# Computed effects of binder mutations at an NHR domain surface

Target, an NHR domain-containing protein from Eupercaria: HSCGRSCLGPLTFHCQVLGDKVSLSHGCRLATRMESTFKNGLVFSSRPVSLKEKIHLKVVRSAPNWHGALRVGFTSVHPAGRSLPLAPMAIPDLSEKPNHWAAAVHESYCTAGSELKFWVSSGGKMLLRVNYKDLEILQGVDVSKPLWAMIDIYGQTSSIFL

Starting design, a 66-residue minibinder: QFKLSLDIKSPYAAAKVLESELSKLVKGGKSAKELREFFEKNVSKKHPNYKYLKNYLEDYIAEKGL

All structures and binding outcomes reported here were computed by a structure prediction model; none was measured in an experiment.

## 1. Tyr52→Ala with Asn55→His

Tyr52→Ala plus Asn55→His vs. the parent sequence, here the starting design: far weaker predicted binding. Both residues sat on the binder's third helix. Tyr52 had rested against the target's Phe38 and Met89, while Asn55 touched target Phe38, Trp66 and His67 and its side chain hydrogen-bonded to the backbone of His67. The model gave no reliable placement for the double mutant. Alanine probably left too little side chain to cover Phe38 and Met89, but the two effects could not be separated. The parent was retained.

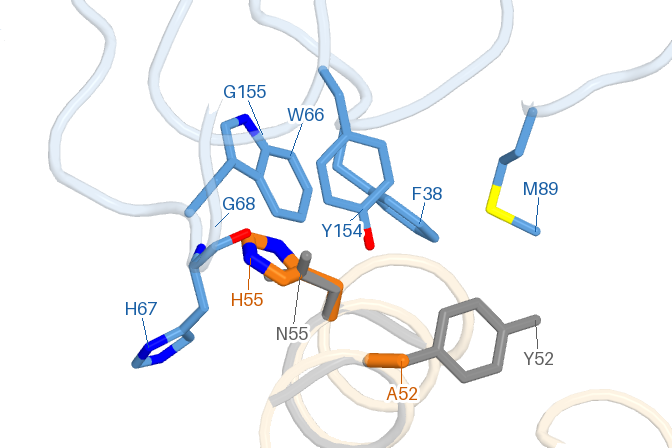
Close-up of Tyr52→Ala and Asn55→His near target Phe38, Trp66, His67 and Met89, with the old side chains gray, the new ones orange and the target's residues blue; the variant is laid onto the parent's pose. In every panel, a dashed line is a polar contact in that particular model; the discussion ignores those that don't recur across predictions.

## 2. Asp59→Glu

Asp59→Glu was evaluated for its effect on binding to the target, and the predicted call was unfavorable. Asp59, on the third helix, had hydrogen-bonded to the target's Thr37, touched its Phe38 and formed a salt bridge with its Lys39. Glutamate kept the negative charge but was longer, and its interface was not modelled with confidence. The extra length may have suited this version of the binder poorly, although no contacts were available to confirm it. Asp59 stayed.

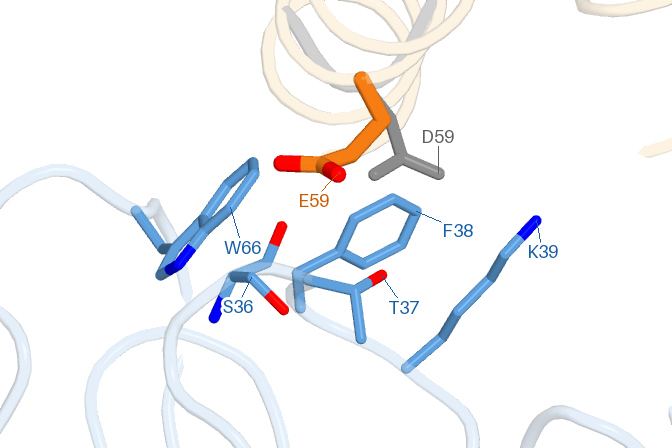
Close-up of Asp59→Glu near target Thr37, Phe38, Lys39 and Trp66, with the variant laid onto the parent's pose.

## 3. Asn55→Asp with Ala62→Glu

For this binder, Asn55→Asp combined with Ala62→Glu was predicted to hinder binding severely. Asn55 had met target Phe38, Trp66 and His67 and hydrogen-bonded to the His67 backbone; Ala62, further along the same helix, had no steady contact with the target. No dependable pose emerged for the pair. Aspartate is close to asparagine in size but carries a charge, which may have been unwelcome beside the target's aromatic rings. Glu62 may also have contributed. Neither mutation was kept.

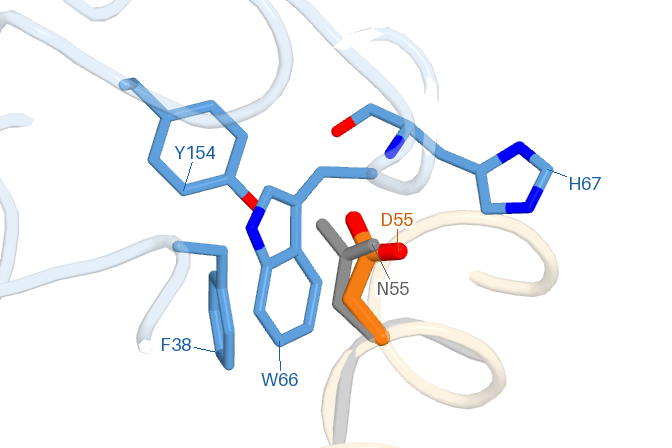
Close-up of Asn55→Asp near target Phe38, Trp66, His67 and Tyr154, with the variant laid onto the parent's pose.

## 4. Tyr52→Val with Lys54→Ser

It would seem, from the prediction, that Tyr52→Val together with Lys54→Ser left affinity for the target much lower. Tyr52 had covered target Phe38 and Met89, and Lys54, also on the third helix, had lain against target His67. The candidate's binding mode could not be modelled reliably. Both replacements were smaller, so lost contact area is a plausible cause, with the shares of the two mutations unresolved. The parent sequence was unchanged.

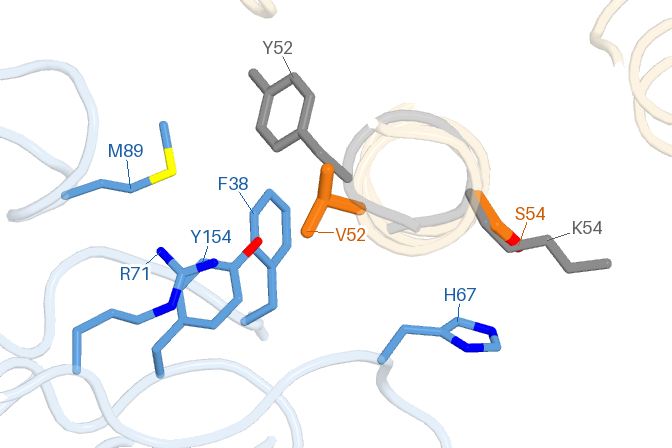
Close-up of Tyr52→Val and Lys54→Ser near target Phe38, His67 and Met89, with the variant laid onto the parent's pose.

## 5. Tyr56→Glu

Bottom line on Tyr56→Glu: improved predicted binding. Tyr56, on the third helix, had made only marginal contact with the target's Phe38. Glu56 settled against Phe38 and formed a salt bridge with target Lys39. Elsewhere, the binder's Tyr12 lost its contact with target Met89, and its Lys51 lost a salt bridge with target Glu107. The opposite charge facing Lys39 probably outweighed those losses. Glu56 was carried forward into the parent sequence.

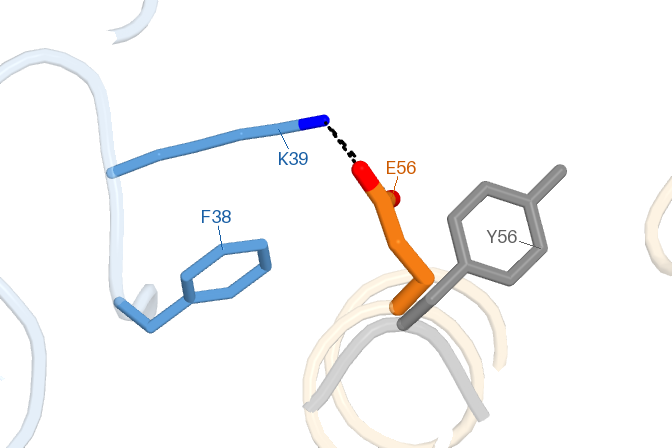
Close-up of Tyr56→Glu near target Phe38 and Lys39.

## 6. Glu56→Lys

There was reason to expect, on the model's evidence, that Glu56→Lys made binding to the target weaker. Glu56 had touched target Phe38 and paired with target Lys39. Lys56 still reached Phe38, but its positive charge now lay close to that of Lys39. Replacing an attraction with a repulsion is the likely reason. The parent kept Glu56.

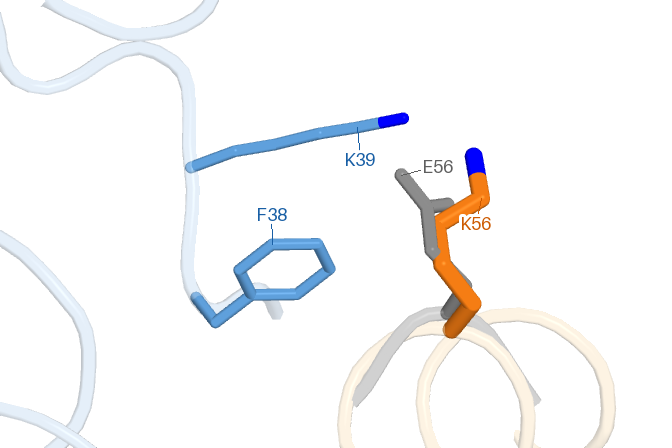
Close-up of Glu56→Lys near target Phe38 and Lys39.

## 7. Asn55→Ser with Glu56→Tyr

Asn55→Ser plus Glu56→Tyr vs. the parent sequence: far weaker, as predicted. In this parent, Asn55 touched target Phe38, Trp66 and His67 and hydrogen-bonded to both the His67 backbone and Tyr154. Glu56 contacted Phe38 and paired with Lys39. The double mutant had no trustworthy pose. Serine is shorter than asparagine and may not have spanned the same contacts, while Tyr56 gave up the charge facing Lys39; the candidate did not show which mattered more. Both parent residues remained.

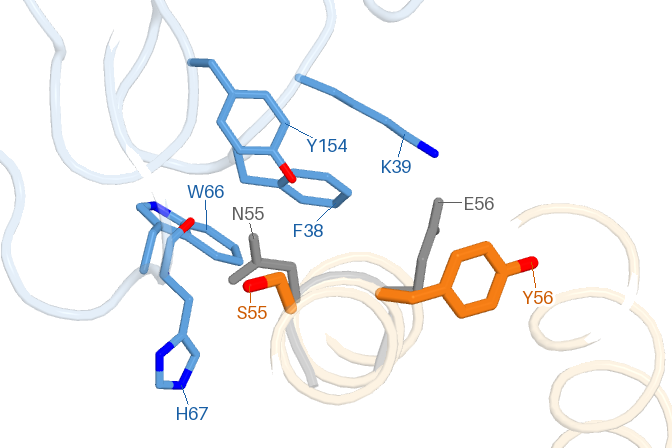
Close-up of Asn55→Ser and Glu56→Tyr near target Phe38, Lys39, Trp66, His67 and Tyr154, with the variant laid onto the parent's pose.

## 8. Lys51→Tyr with Asp59→Glu

Lys51→Tyr and Asp59→Glu were evaluated together for their effect on binding to the target, and the predicted call was favorable. Tyr51, like Lys51 before it, lay against target His67. Glu59 preserved the hydrogen bond to Thr37, the contact with Phe38 and the salt bridge with Lys39, and it added contact with Trp66. The binder's Tyr12 regained target Met89, while its Glu58 lost Trp66. An aromatic side chain may suit His67 better than lysine, but the gain belonged to the pair. Asp59→Glu alone had scored worse in the starting design, so its effect appeared to depend on context. Both mutations entered the parent.

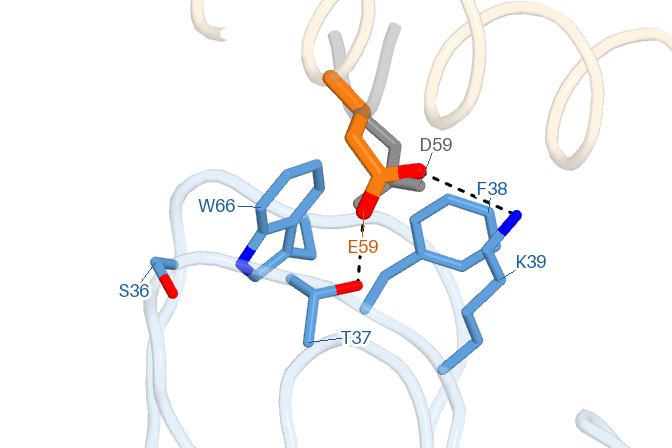
Close-up of Asp59→Glu near target Thr37, Phe38, Lys39 and Trp66.

## 9. Glu56→Tyr with Glu59→Asp

For this binder, Glu56→Tyr combined with Glu59→Asp was predicted to hinder binding. Tyr56 lost the salt bridge with target Lys39 and only grazed Phe38. Asp59 kept its interactions with Thr37, Phe38 and Lys39 but no longer reached Trp66, which the binder's Glu58 contacted instead. The lost charge pairing at position 56 and the shorter acid at 59 could each have contributed. The parent retained both glutamates.

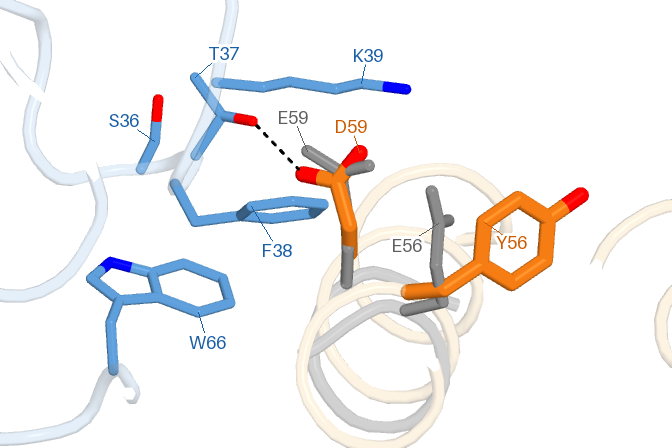
Close-up of Glu56→Tyr and Glu59→Asp near target Thr37, Phe38, Lys39 and Trp66.

## 10. Lys54→His

It would seem, on the computed evidence, that Lys54→His left affinity for the target about where it was. Lys54 had lain against target His67; His54 did the same and added a hydrogen bond to it. The contacts do not explain why this extra bond brought no predicted gain. Lys54 stayed in the parent.

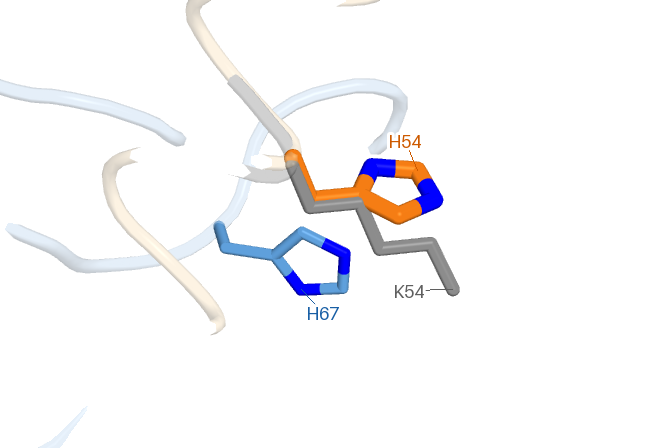
Close-up of Lys54→His near target His67.

## 11. Tyr52→Ala with Glu59→Asp

Bottom line on Tyr52→Ala plus Glu59→Asp: much poorer predicted binding. Tyr52's contacts with target Phe38 and Met89 disappeared, leaving Ala52 with a hydrogen bond from its backbone to Tyr154. Asp59 touched Trp66 but lost Thr37, Phe38 and Lys39. The binder's Tyr12 let go of Met89 and Asp93, while Pro11 gained Met89, Tyr51 gained Gly68 and Asn55 gained a hydrogen bond to Tyr154. Asp59 had held its polar partners when Tyr52 was present, so losing the large aromatic side chain was probably important. The parent was unchanged.

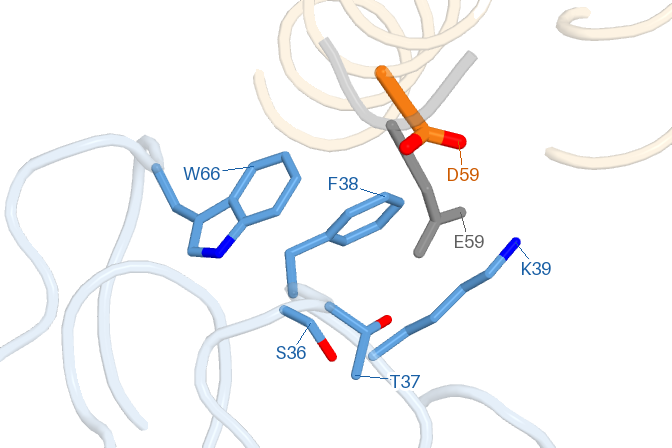
Close-up of Glu59→Asp near target Thr37, Phe38, Lys39 and Trp66.

## 12. Tyr52→Phe with Ala62→Ile

There was reason to expect, from the model, that Tyr52→Phe with Ala62→Ile made binding to the target stronger. Phe52 kept the contacts with target Phe38 and Met89, so the hydroxyl seemed dispensable. Ile62 met Ser36 and Trp66, where Ala62 had made no steady contact, and the binder's Glu58 regained Trp66. Added nonpolar surface at position 62 may account for the gain, though the mutations were not tested apart. Both were carried forward.

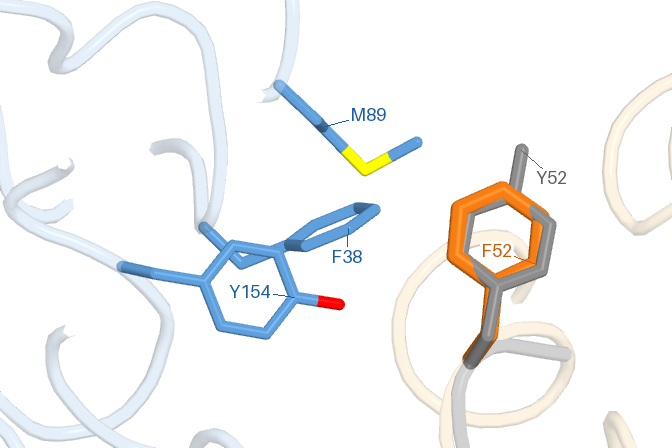
Close-up of Tyr52→Phe near target Phe38, Met89 and Tyr154.

## 13. Lys54→Thr with Glu58→Ile

Lys54→Thr plus Glu58→Ile vs. the parent sequence: roughly equivalent in predicted binding. Thr54 still contacted target His67, and Ile58 still contacted target Trp66, as their predecessors had. Preserving both contacts is consistent with the flat result, and suggests that neither original charge was essential here. The parent kept Lys54 and Glu58.

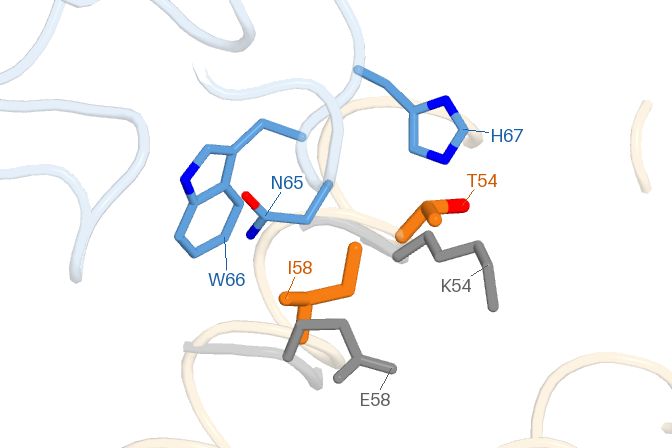
Close-up of Lys54→Thr and Glu58→Ile near target Trp66 and His67.

## 14. Glu59→Lys

Glu59→Lys was evaluated for its effect on binding to the target, and the predicted call was unfavorable. Glu59 had hydrogen-bonded to Thr37, paired with Lys39 and touched Phe38 and Trp66. Lys59 kept only the Trp66 contact and brought a positive charge close to target Lys39. Charge repulsion, together with the lost polar contacts, probably explains the drop. Glu59 remained.

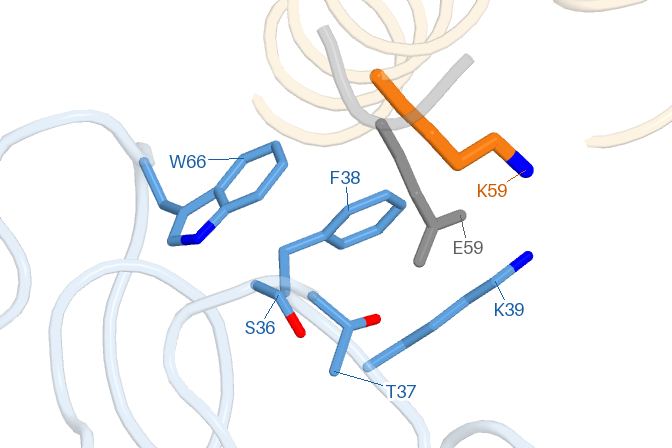
Close-up of Glu59→Lys near target Thr37, Phe38, Lys39 and Trp66.

## 15. Tyr12→Met with Ile62→Lys

For this binder, Tyr12→Met combined with Ile62→Lys was predicted to hinder binding. Tyr12, on the first helix, had touched target Met89 and Asp93 and hydrogen-bonded to Asp93; Met12 made only slight contact with Asp93. On the third helix, Lys62 kept Ser36 but lost Trp66. Methionine cannot replace tyrosine's hydrogen bond, and lysine is a poorer nonpolar partner than isoleucine, so either change could have been responsible. The parent was retained.

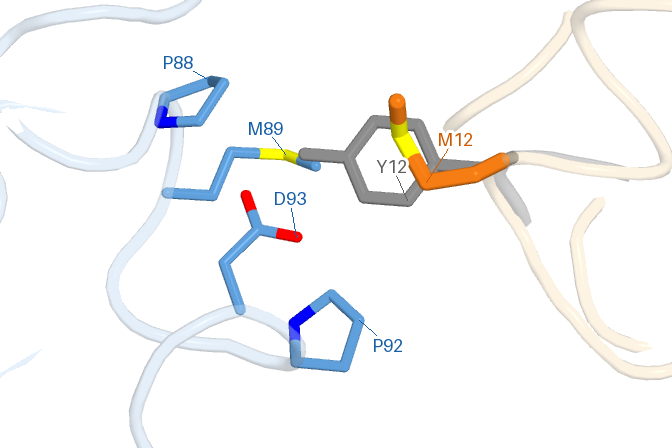
Close-up of Tyr12→Met near target Met89, Pro92 and Asp93.

## 16. Asn55→Phe with Ile62→Glu

It would seem, by prediction, that Asn55→Phe with Ile62→Glu left affinity for the target far lower. Asn55 had contacted Phe38, Trp66 and His67 and hydrogen-bonded to the His67 backbone, and Ile62 had touched Ser36 and Trp66. The model could not place the mutant interface with confidence. Phenylalanine is bulkier and its side chain cannot form asparagine's hydrogen bond, a likely handicap, but Glu62 may have added to the loss. Neither mutation was adopted.

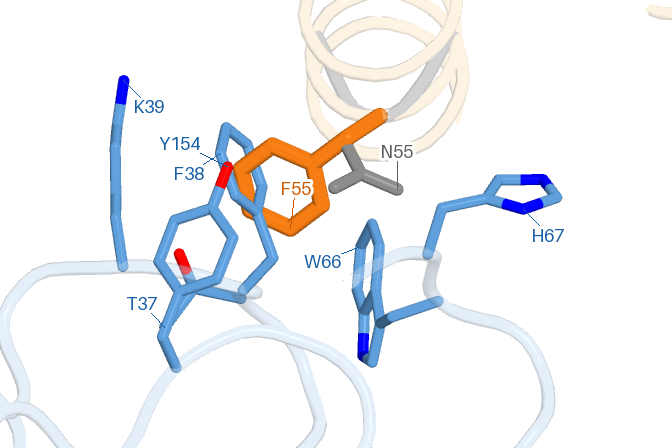
Close-up of Asn55→Phe near target Phe38, Trp66, His67 and Tyr154, with the variant laid onto the parent's pose.

## 17. Tyr12→Met with Tyr51→Phe

Bottom line on Tyr12→Met plus Tyr51→Phe: predicted binding essentially unaffected. Met12 lost the hydrogen bond to target Asp93 and had only light contact with Met89 and Asp93. Phe51 maintained the contact with target His67, which suggests that the aromatic ring mattered more there than the hydroxyl. The contacts do not show why the losses at position 12 carried no net cost. The parent kept both tyrosines.

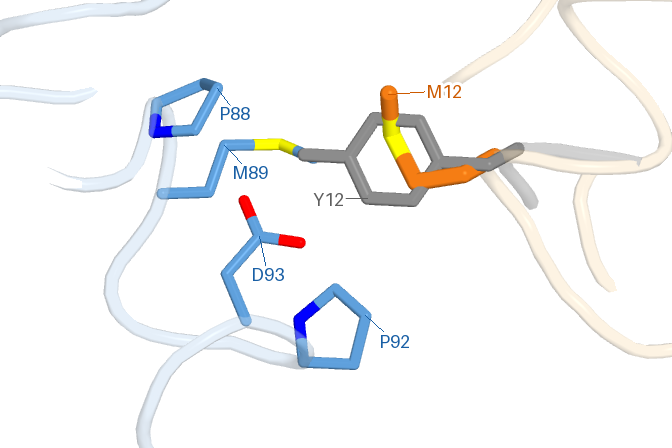
Close-up of Tyr12→Met near target Met89, Pro92 and Asp93.

## 18. Glu56→Tyr

There was reason to expect, from the computed result, that Glu56→Tyr made binding to the target neither stronger nor weaker. Tyr56 lost the salt bridge with Lys39 and kept only a faint contact with Phe38. The reverse mutation had helped the starting design, so the value of Glu56 may have shrunk once the surrounding residues changed. The contacts alone do not settle the point. Glu56 stayed in the parent.

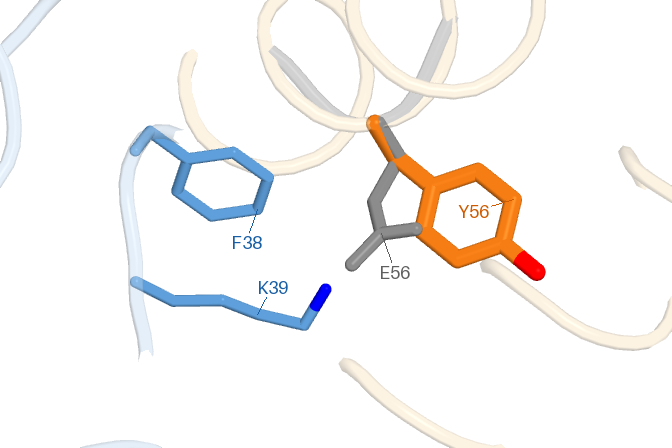
Close-up of Glu56→Tyr near target Phe38 and Lys39.

## Final design and what this target favors

The best design overall was the parent sequence established by Tyr52→Phe with Ala62→Ile. Relative to the starting design it carried Lys51→Tyr, Tyr52→Phe, Tyr56→Glu, Asp59→Glu and Ala62→Ile, and its predicted binding was far stronger.

Final design: QFKLSLDIKSPYAAAKVLESELSKLVKGGKSAKELREFFEKNVSKKHPNYYFLKNELEEYIIEKGL

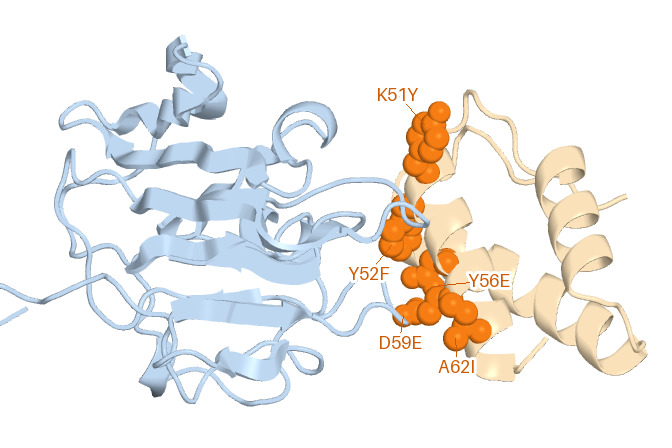
The whole final complex, with the target pale blue, the binder pale orange and the side chains that differ from the starting design shown as orange spheres.

The predictions favored a third helix that covers the target's Phe38, Trp66 and His67 while placing negative charge near Lys39. Position 55 looked the least forgiving: His, Asp, Ser and Phe all appeared in far weaker candidates, always beside another mutation, so keeping Asn is the cautious choice. Position 52 favored a large aromatic side chain. Phe was accepted in an improved pair, whereas Ala and Val occurred only in far weaker ones.

Position 59 favored an acid; Lys was unfavorable on its own, and the preference between Asp and Glu depended on context. At position 56, Glu helped early and Lys hurt, but Tyr was later tolerated, so the main warning is against positive charge near Lys39. Position 62 appeared to favor nonpolar Ile, since Lys and Glu came only in weaker combinations.

Position 51 suited an aromatic residue against His67, with Tyr and Phe both acceptable in combination. Position 54 was more permissive: His was neutral alone and Thr neutral in a pair, while Ser was seen only in a far weaker pair with Val52. Position 58 tolerated Ile in that same neutral pair with Thr54. On the first helix, Tyr12 supplied contacts with Met89 and Asp93, yet Met was neutral in one pair and part of a weaker one in another, so its importance remains uncertain. Pro11, which touched Pro92, was never varied.